User: The target is the sulfurtransferase-like selenium metabolism protein YedF from a Clostridiales bacterium.

Target sequence: MAENNNKQLNGKLSAATVRGSQTLGVLLPEPMLEITPGGRPDPTVILRSERLGEGDLELGSRLMKEFLQALLACPEPPQALLCYHSAVLLALEDSPVQDAMRQLEARGCEILVCASSLAALAGSRQLAAGRSATLAELVERMCKARQTLWP

Starting binder: MTEEDRELLREVLEFLREEAEYNQNNYGRFRRYREAARDSSHSEEEQERYRAVAKAFRDRYRREMRIIMRNIRRVLRALNA

The two are predicted to dock like this:
């Protein structure tokens, strides 16, 4: 138990801290609580397409749905989902994954959707999840993220 | 307790202080979504959604800060023992 709390701390500390984690269990008899269930980091996920992977379109669409469902199954949502290009279609009112996107957002995942991509691709459709943001804001968020995932 | 042990606890304390500062991002997100929820250029449905998201970020901020502060107090007690 103390080692699980210490593992959360070890993500930022030196190799000597692995040895110190055992010592920390002695110094702090009660284990420290994990700040984030399952440990850190809580990633910023960048989606650049409505499909996961390249090649077969039907497979890519199914994998994207499964990926979003897997994110929902995590104890904590990602810190943010950044969507640009055709990934913005995932957040629209007619999206087959709009429920997953809404649920992620409601659990505290910030969903940012590229405004110029929406202008190019959305037509008259409205966002069902997330908020519109400039590409400049998306880039700023990518640069400031502790960890990014690009599935 | 050795000086090595004290140094370890000080490193842990510094990490916890950095986590508290990082958690201000959740407070910032709360403020932005609260502001969006009050923006009448958004539909009422969008405003309701933004209120729910703001609450989620506020709740995340409060939960994480509570844990961070509890952990800080425990480390400080050990350093002062």
């Amino acid at each position: 138990m103390a080692e699980n709390n210490n593992k959360q701390l070890n993500g930022k500390l030196s190799a000597a801290t692995v040895r110190g984690s055992q010592t920390l269990g002695v110094l702090l008899p009660e284990p420290m609580l994990e700040i984030t269930p399952g440990g850190r980091p809580d990633p910023t996920v960048i989606l650049r397409s409505e499909r996961l992977g390249e090649g077969d379109l039907e497979l890519g669409s199914r994998l994207m749905k499964e990926f979003l469902q897997a994110l929902l199954a995590c104890p904590e949502p990602p810190q943010a989902l950044l969507c640009y290009h055709s990934a913005v279609l995932l957040a629209l009112e007619d999206s087959p994954v709009q429920d997953a996107m809404r649920q992620l957002e409601a659990r505290g995942c910030e969903i940012l959707v590229c405004a110029s991509s929406l202008a190019a691709l959305a037509g008259s459709r409205q966002l069902a999840a997330g908020r519109s943001a400039t590409l400049a804001e998306l880039v700023e968020r990518m640069c400031k993220a502790r960890q990014t995932l690009w599935p | 307790m050795t000086e090595e042990d004290r140094e370890l606890l000080r490193e842990v304390l510094e990490f916890l202080r950095e986590e508290a500062e990082y958690n201000q991002n959740n407070y910032g997100r709360f403020r932005r979504y609260r502001e969006a929820a009050r923006d009448s250029s958004h539909s009422e449905e969008e405003q309701e959604r933004y209120r729910a998201v703001a609450k989620a970020f506020r709740d995340r901020y409060r939960r994480e800060m509570r844990i961070i502060m509890r952990n800080i107090r425990r480390v400080l007690r050990a350093l002062n023992a």

Advisor: Every structure and effect on binding described here comes from computation, not experiment.

User: What does swapping Glu19 to Gln do in the binder's first helix?

Advisor: Predicted binding is reduced. Glu19 forms salt bridges with target Arg40 and Arg146, and the variant cannot be placed reliably. Gln is similar in size but neutral, so the charge probably matters. The starting design remains the reference.

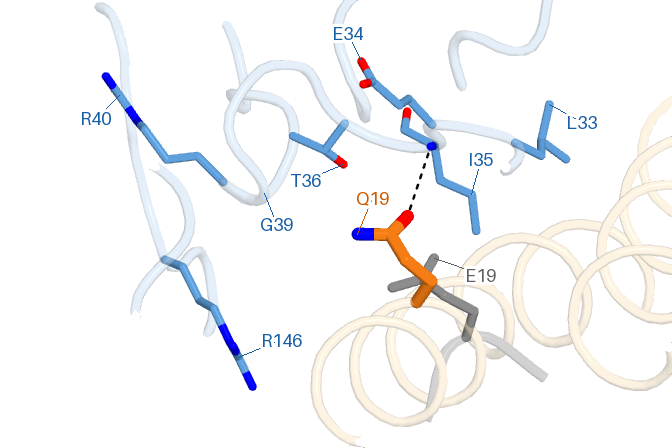
Glu19 to Gln near target Arg40 and Arg146, with the old side chain gray, the new one orange and target residues blue. In every panel, a dashed line is a polar contact in that particular model; only those that persist from model to model count as bonds in the text.

User: What about Glu18 to Asp with Arg70 to Leu?

Advisor: This variant underperforms in silico, and its placement is uncertain. Glu18 only grazes the target, whereas Arg70, in the second helix, pairs with target Glu30. Leu cannot form that salt bridge, a plausible cost, though either swap could be responsible.

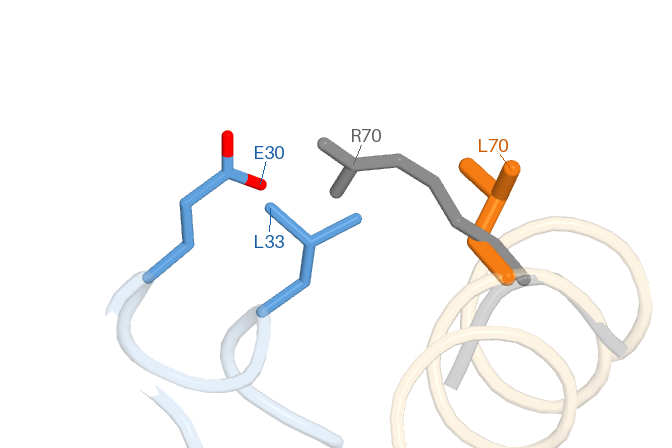
Arg70 to Leu beside target Glu30 and Leu33.

User: And Leu8 to Asp with Asn25 to Gln?

Advisor: Predicted binding is improved, making this the new reference. Leu8 lies against target Gly20 and Leu24; as the binder shifts, Asp8 instead meets Ala16 and forms a salt bridge with Arg19 on that same target helix. Asn25 has no stable partner, but the longer Gln hydrogen bonds to target Gln79. Either new polar contact could help.

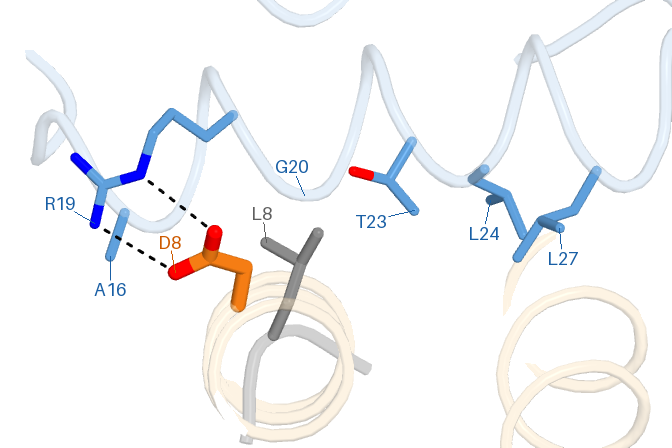
Leu8 to Asp among target Ala16, Arg19, Gly20 and Leu24.

User: How do Glu11 to Gln and Arg60 to Asn fare together?

Advisor: They are predicted to weaken binding greatly, and no dependable pose emerges. Glu11 simply rests on target Ala16. Arg60 pairs with target Asp42 and hydrogen bonds to the backbone of Pro78 and Gly108. Short, neutral Asn probably cannot replace that network, though its effect is not isolated.

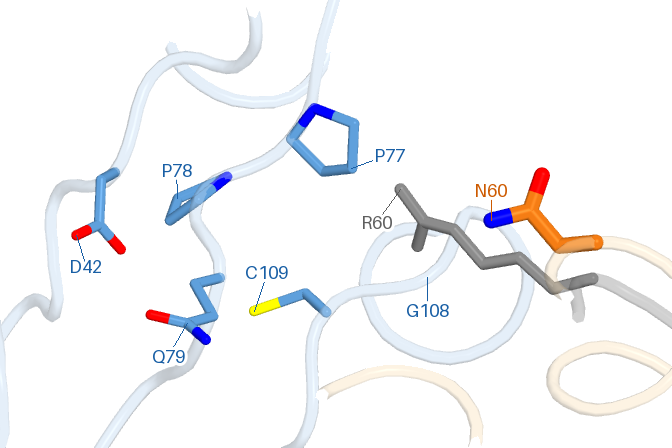
Arg60 to Asn near target Asp42, Pro78 and Gly108.

User: What happens with Arg49 to Asn and Ala78 to Val?

Advisor: The variant is much less likely to bind, by the model. Arg49, in the second helix, pairs with target Glu105 and contacts the loop from Ala128 to Gly130. Asn49 makes only a backbone hydrogen bond to target Ala106, and the binder shifts. Val78 gains packing on target Leu28, but the lost arginine contacts may outweigh it.

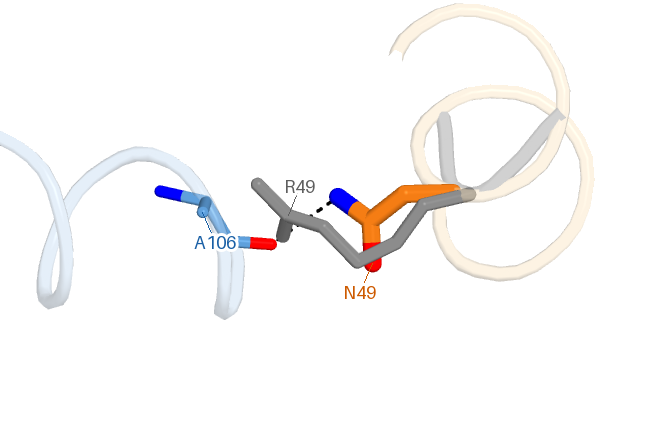
Arg49 to Asn near target Ala106, with the old binder overlaid on the new pose.

User: What about Phe15 to Leu with Phe57 to Trp?

Advisor: Predicted binding is essentially unchanged, so the reference stays. Leu15 keeps target Thr17 and Ile35 but loses Leu13. The larger Trp57 adds target Gln79 and Cys109 to the contacts with Gly108 and Glu110. Loss and gain may cancel, or both may be minor.

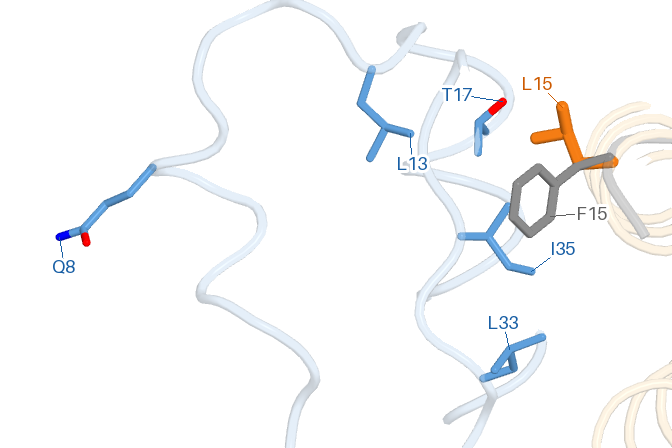
Phe15 to Leu near target Leu13, Thr17 and Ile35.

User: And Glu19 to Lys?

Advisor: It is predicted to destabilize the complex severely, leaving no reliable pose. Lys brings a positive charge to the spot where Glu pairs with target Arg40 and Arg146. Repulsion presumably replaces attraction, going beyond Gln's simple loss of charge.

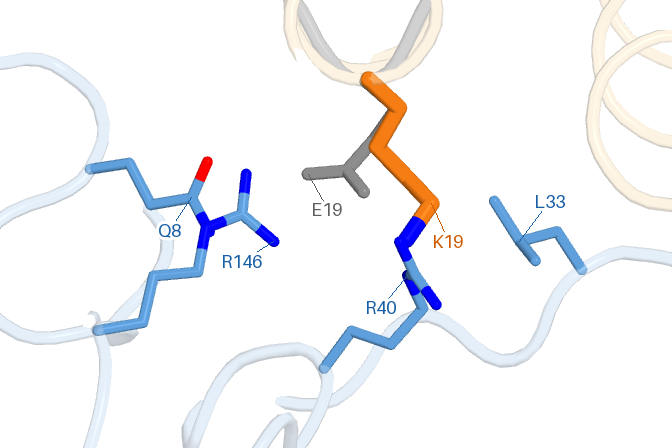
Glu19 to Lys near target Arg40 and Arg146, with the variant overlaid on the earlier pose.

User: What does Arg74 to Glu do?

Advisor: It outperforms in silico and becomes the reference. Arg74, late in the second helix, has a salt bridge with target Glu30 and backbone hydrogen bonds to Leu28 and Glu30. Glu74 merely brushes target Leu28 and Met32, and the binder repositions. These contacts do not explain the gain, but they show that a salt bridge can be expendable.

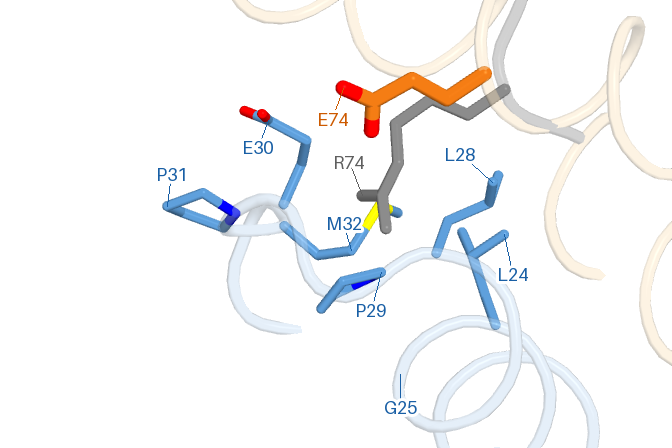
Arg74 to Glu near target Leu28, Glu30 and Met32.

User: How about Tyr22 to Phe with Arg60 to Glu?

Advisor: Predicted binding is sharply reduced, with no trustworthy placement. Both original residues engage target Asp42. Phe lacks the hydroxyl for Tyr22's hydrogen bond, while Glu60 would face that acid and nearby backbone carbonyls with a negative charge. Both changes could hurt.

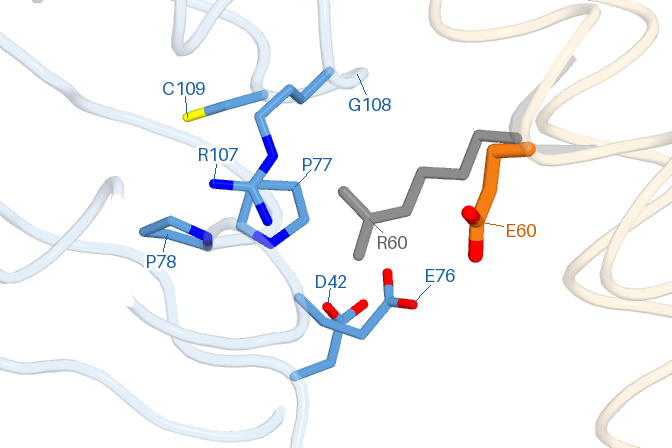
Arg60 to Glu near target Asp42, Pro78 and Gly108, with the variant overlaid on the earlier pose.

User: And Tyr22 to Ala with Arg29 to Lys?

Advisor: This pair underperforms badly in silico and yields no convincing pose. Ala removes the side chain that lies against target Asp42 and Arg146. Lys keeps the charge Arg29 uses to pair with target Glu110, so losing Tyr22 seems the likelier cause.

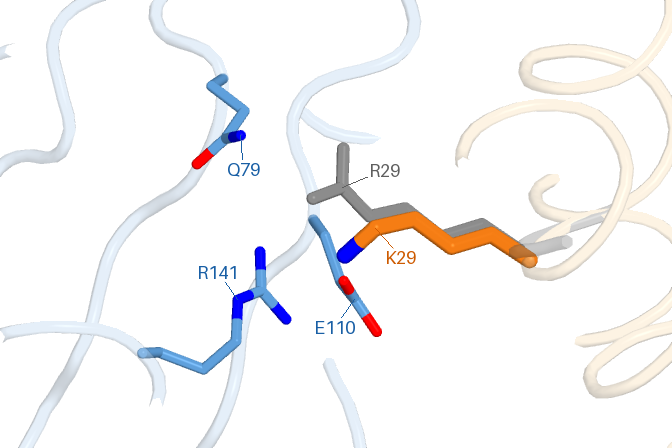
Arg29 to Lys near target Gln79, Glu110 and Arg141, with the variant overlaid on the earlier pose.

User: What about Val12 to Tyr with Arg29 to Lys?

Advisor: The pair is predicted to strengthen binding, and the reference now carries both. Val12, in the first helix, hardly reaches target Met32. In a shifted pose, Tyr12 covers target Gly20, Ser21, Leu24 and Ile35, plausibly filling space that Val leaves empty. Lys29 retains the salt bridge with target Glu110 and hydrogen bonds to Gln79, so it may share the credit.

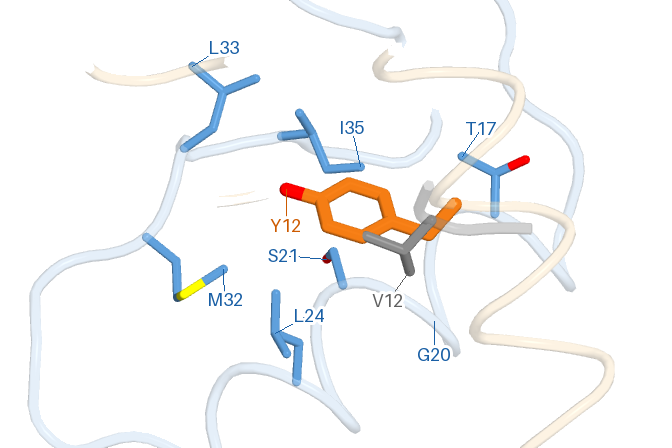
Val12 to Tyr among target Gly20, Ser21, Leu24 and Ile35.

User: What does Phe57 to Leu do?

Advisor: That variant is less likely to bind, by the model. Phe57, in the second helix, spans target Gly108, Cys109 and Glu110, while Leu reaches only Gly108. Together with the earlier Trp variant, this suggests that a broad ring suits this surface.

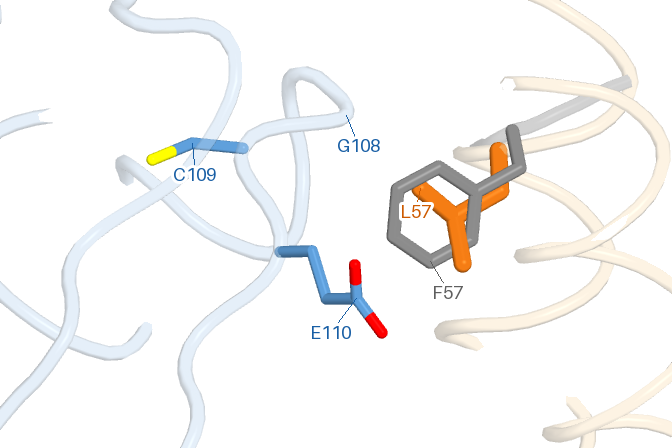
Phe57 to Leu beside target Gly108, Cys109 and Glu110.

User: And Glu19 to Gly with Tyr50 to Glu?

Advisor: Predicted binding is greatly reduced, and the pose is unresolved. Gly gives up the salt bridges with target Arg40 and Arg146 and may loosen the helix. Glu50 removes a ring resting on target Arg131. The result fits the other Glu19 swaps, leaving Tyr50's importance unclear.

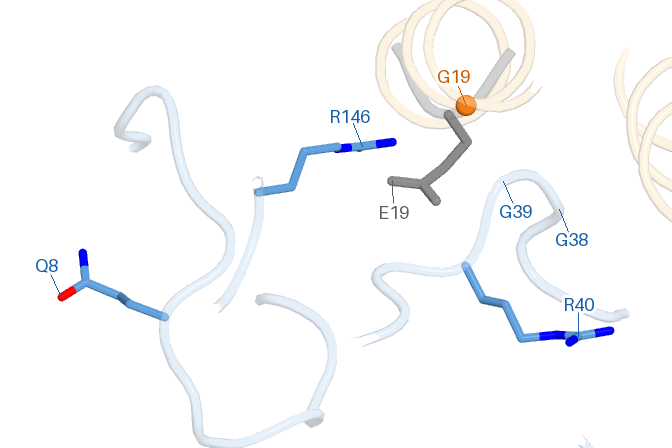
Glu19 to Gly near target Arg40 and Arg146.

User: How do Ala56 to Leu and Ala78 to Gln fare?

Advisor: They are predicted to destabilize the complex considerably. Leu56 touches target Ala106 just as Ala does, and Gln78 packs more fully on target Leu27. Elsewhere, binder Tyr33 loses its hold on target Glu110. Extra bulk may disturb the fit, but the contacts offer no clear explanation.

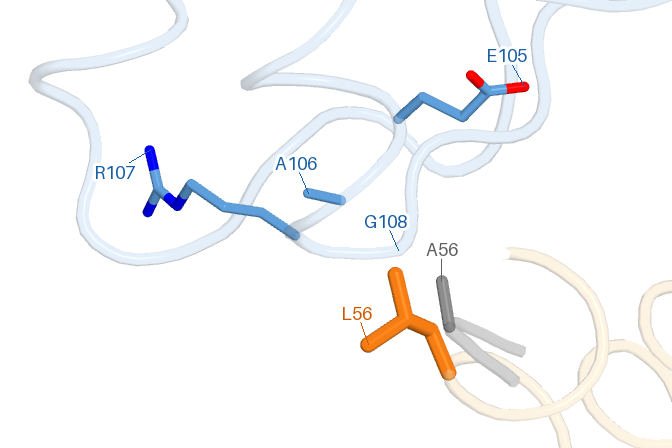
Ala56 to Leu near target Glu105, Ala106 and Arg107.

User: What about Arg60 to His with Val75 to Tyr?

Advisor: The model makes this variant far less likely to bind and cannot settle its position. In the current reference, Arg60 pairs with target Glu76 and hydrogen bonds to the backbone of Pro77, Pro78 and Gly108. His is shorter and mostly neutral, so it probably cannot substitute. Tyr75 might also crowd target Leu24, where Val fits.

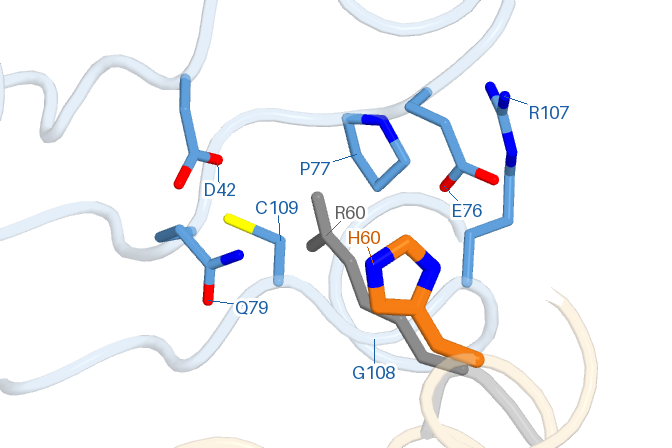
Arg60 to His near target Glu76, Pro77 and Gly108, with the variant overlaid on the earlier pose.

User: And Leu9 to Lys with Arg70 to Met?

Advisor: Together they are predicted to weaken binding. Leu9 packs against target Thr23 and Leu24, and Arg70 pairs with target Glu30; neither replacement holds a stable contact. The binder shifts, and its Asp8 also loses target Arg19. Lost packing and lost charge pairing may both contribute.

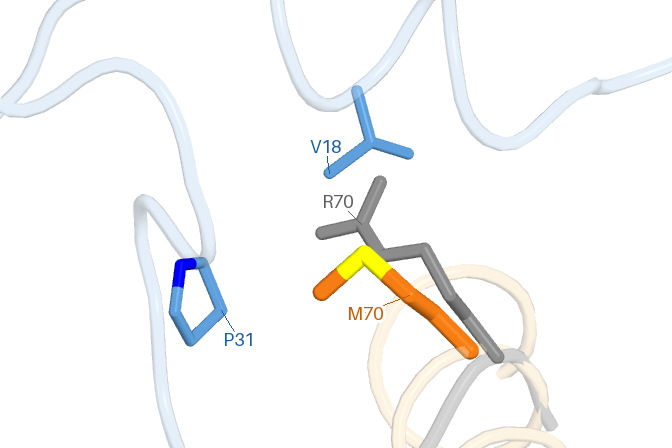
Arg70 to Met with target Val18 and Pro31, with the old binder overlaid on the new pose.

User: What does Glu11 to Gln do alone?

Advisor: It performs about as well as the reference in silico and is not carried forward. Gln rests on target Ala16 just as Glu does, a contact that needs no charge. This points to Arg60 to Asn as the cause of the earlier joint loss, although the reference has since changed.

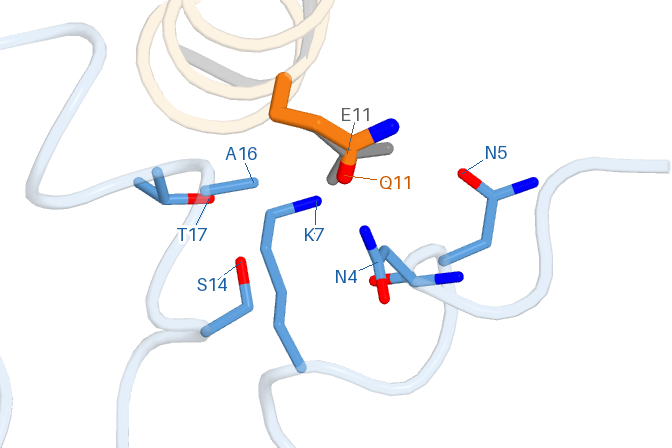
Glu11 to Gln near target Ala16 and Thr17.

User: How about Glu18 to Leu with Arg60 to Met?

Advisor: The variant underperforms by a wide margin in silico. Position 18 only skims target Lys7 either way. Met60 packs on target Arg107 and Gly108 but makes neither the salt bridge with Glu76 nor the backbone hydrogen bonds. A long side chain without arginine's charged tip appears insufficient.

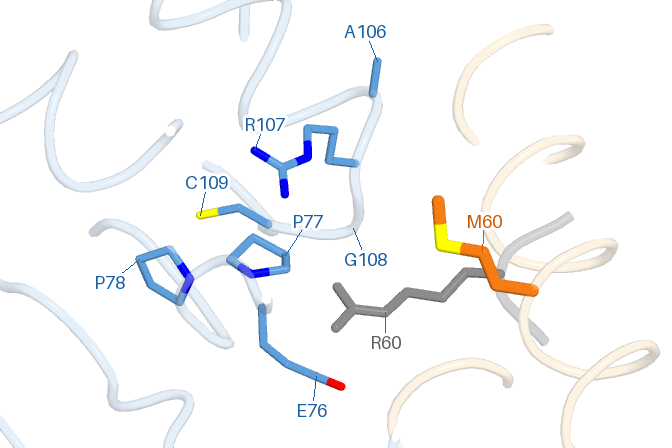
Arg60 to Met near target Glu76, Pro77, Pro78 and Gly108.

User: Which design is best overall?

Advisor: It carries Leu8 to Asp, Val12 to Tyr, Asn25 to Gln, Arg29 to Lys and Arg74 to Glu. Its predicted binding is greatly improved over the start, and its interface is modelled with confidence.

Final binder: MTEEDREDLREYLEFLREEAEYNQQNYGKFRRYREAARDSSHSEEEQERYRAVAKAFRDRYRREMRIIMRNIREVLRALNA

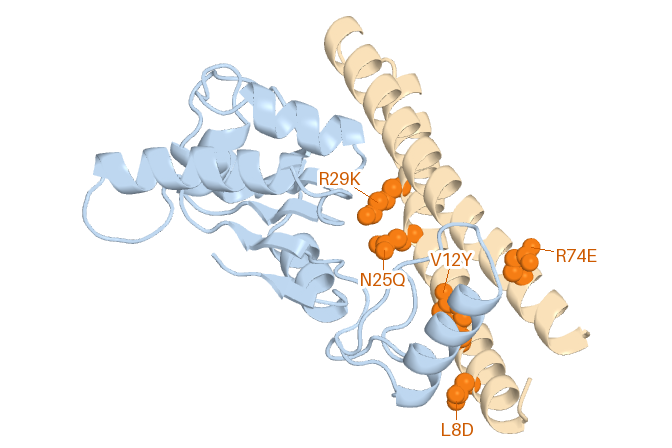
The final complex, with the target pale blue, the binder pale orange and side chains that differ from the start as orange spheres.

User: What does this target want from a binder?

Advisor: The predictions favor an acid at binder position 19, facing target Arg40 and Arg146, and an aromatic ring at 57, over target Gly108 to Glu110. Single swaps support both, and also favor Glu over Arg at 74. Arg60 appears central, donating hydrogen bonds to the target backbone beside an acid: every replacement fares much worse, though each comes with another swap.

Paired swaps more tentatively favor Tyr22 against target Asp42, and Arg49 and Arg70 opposite target Glu105 and Glu30. Along the target helix bearing Arg19 and Leu24, they favor an acid at binder position 8, a hydrophobic residue at 9 and a large aromatic at 12. Position 29 accepts Arg or Lys opposite target Glu110, and position 11 accepts Glu or Gln.

The predictions argue against neutralizing or reversing the charges at 19 and 60, shrinking the side chains at 22 and 57, or enlarging both alanines at 56 and 78.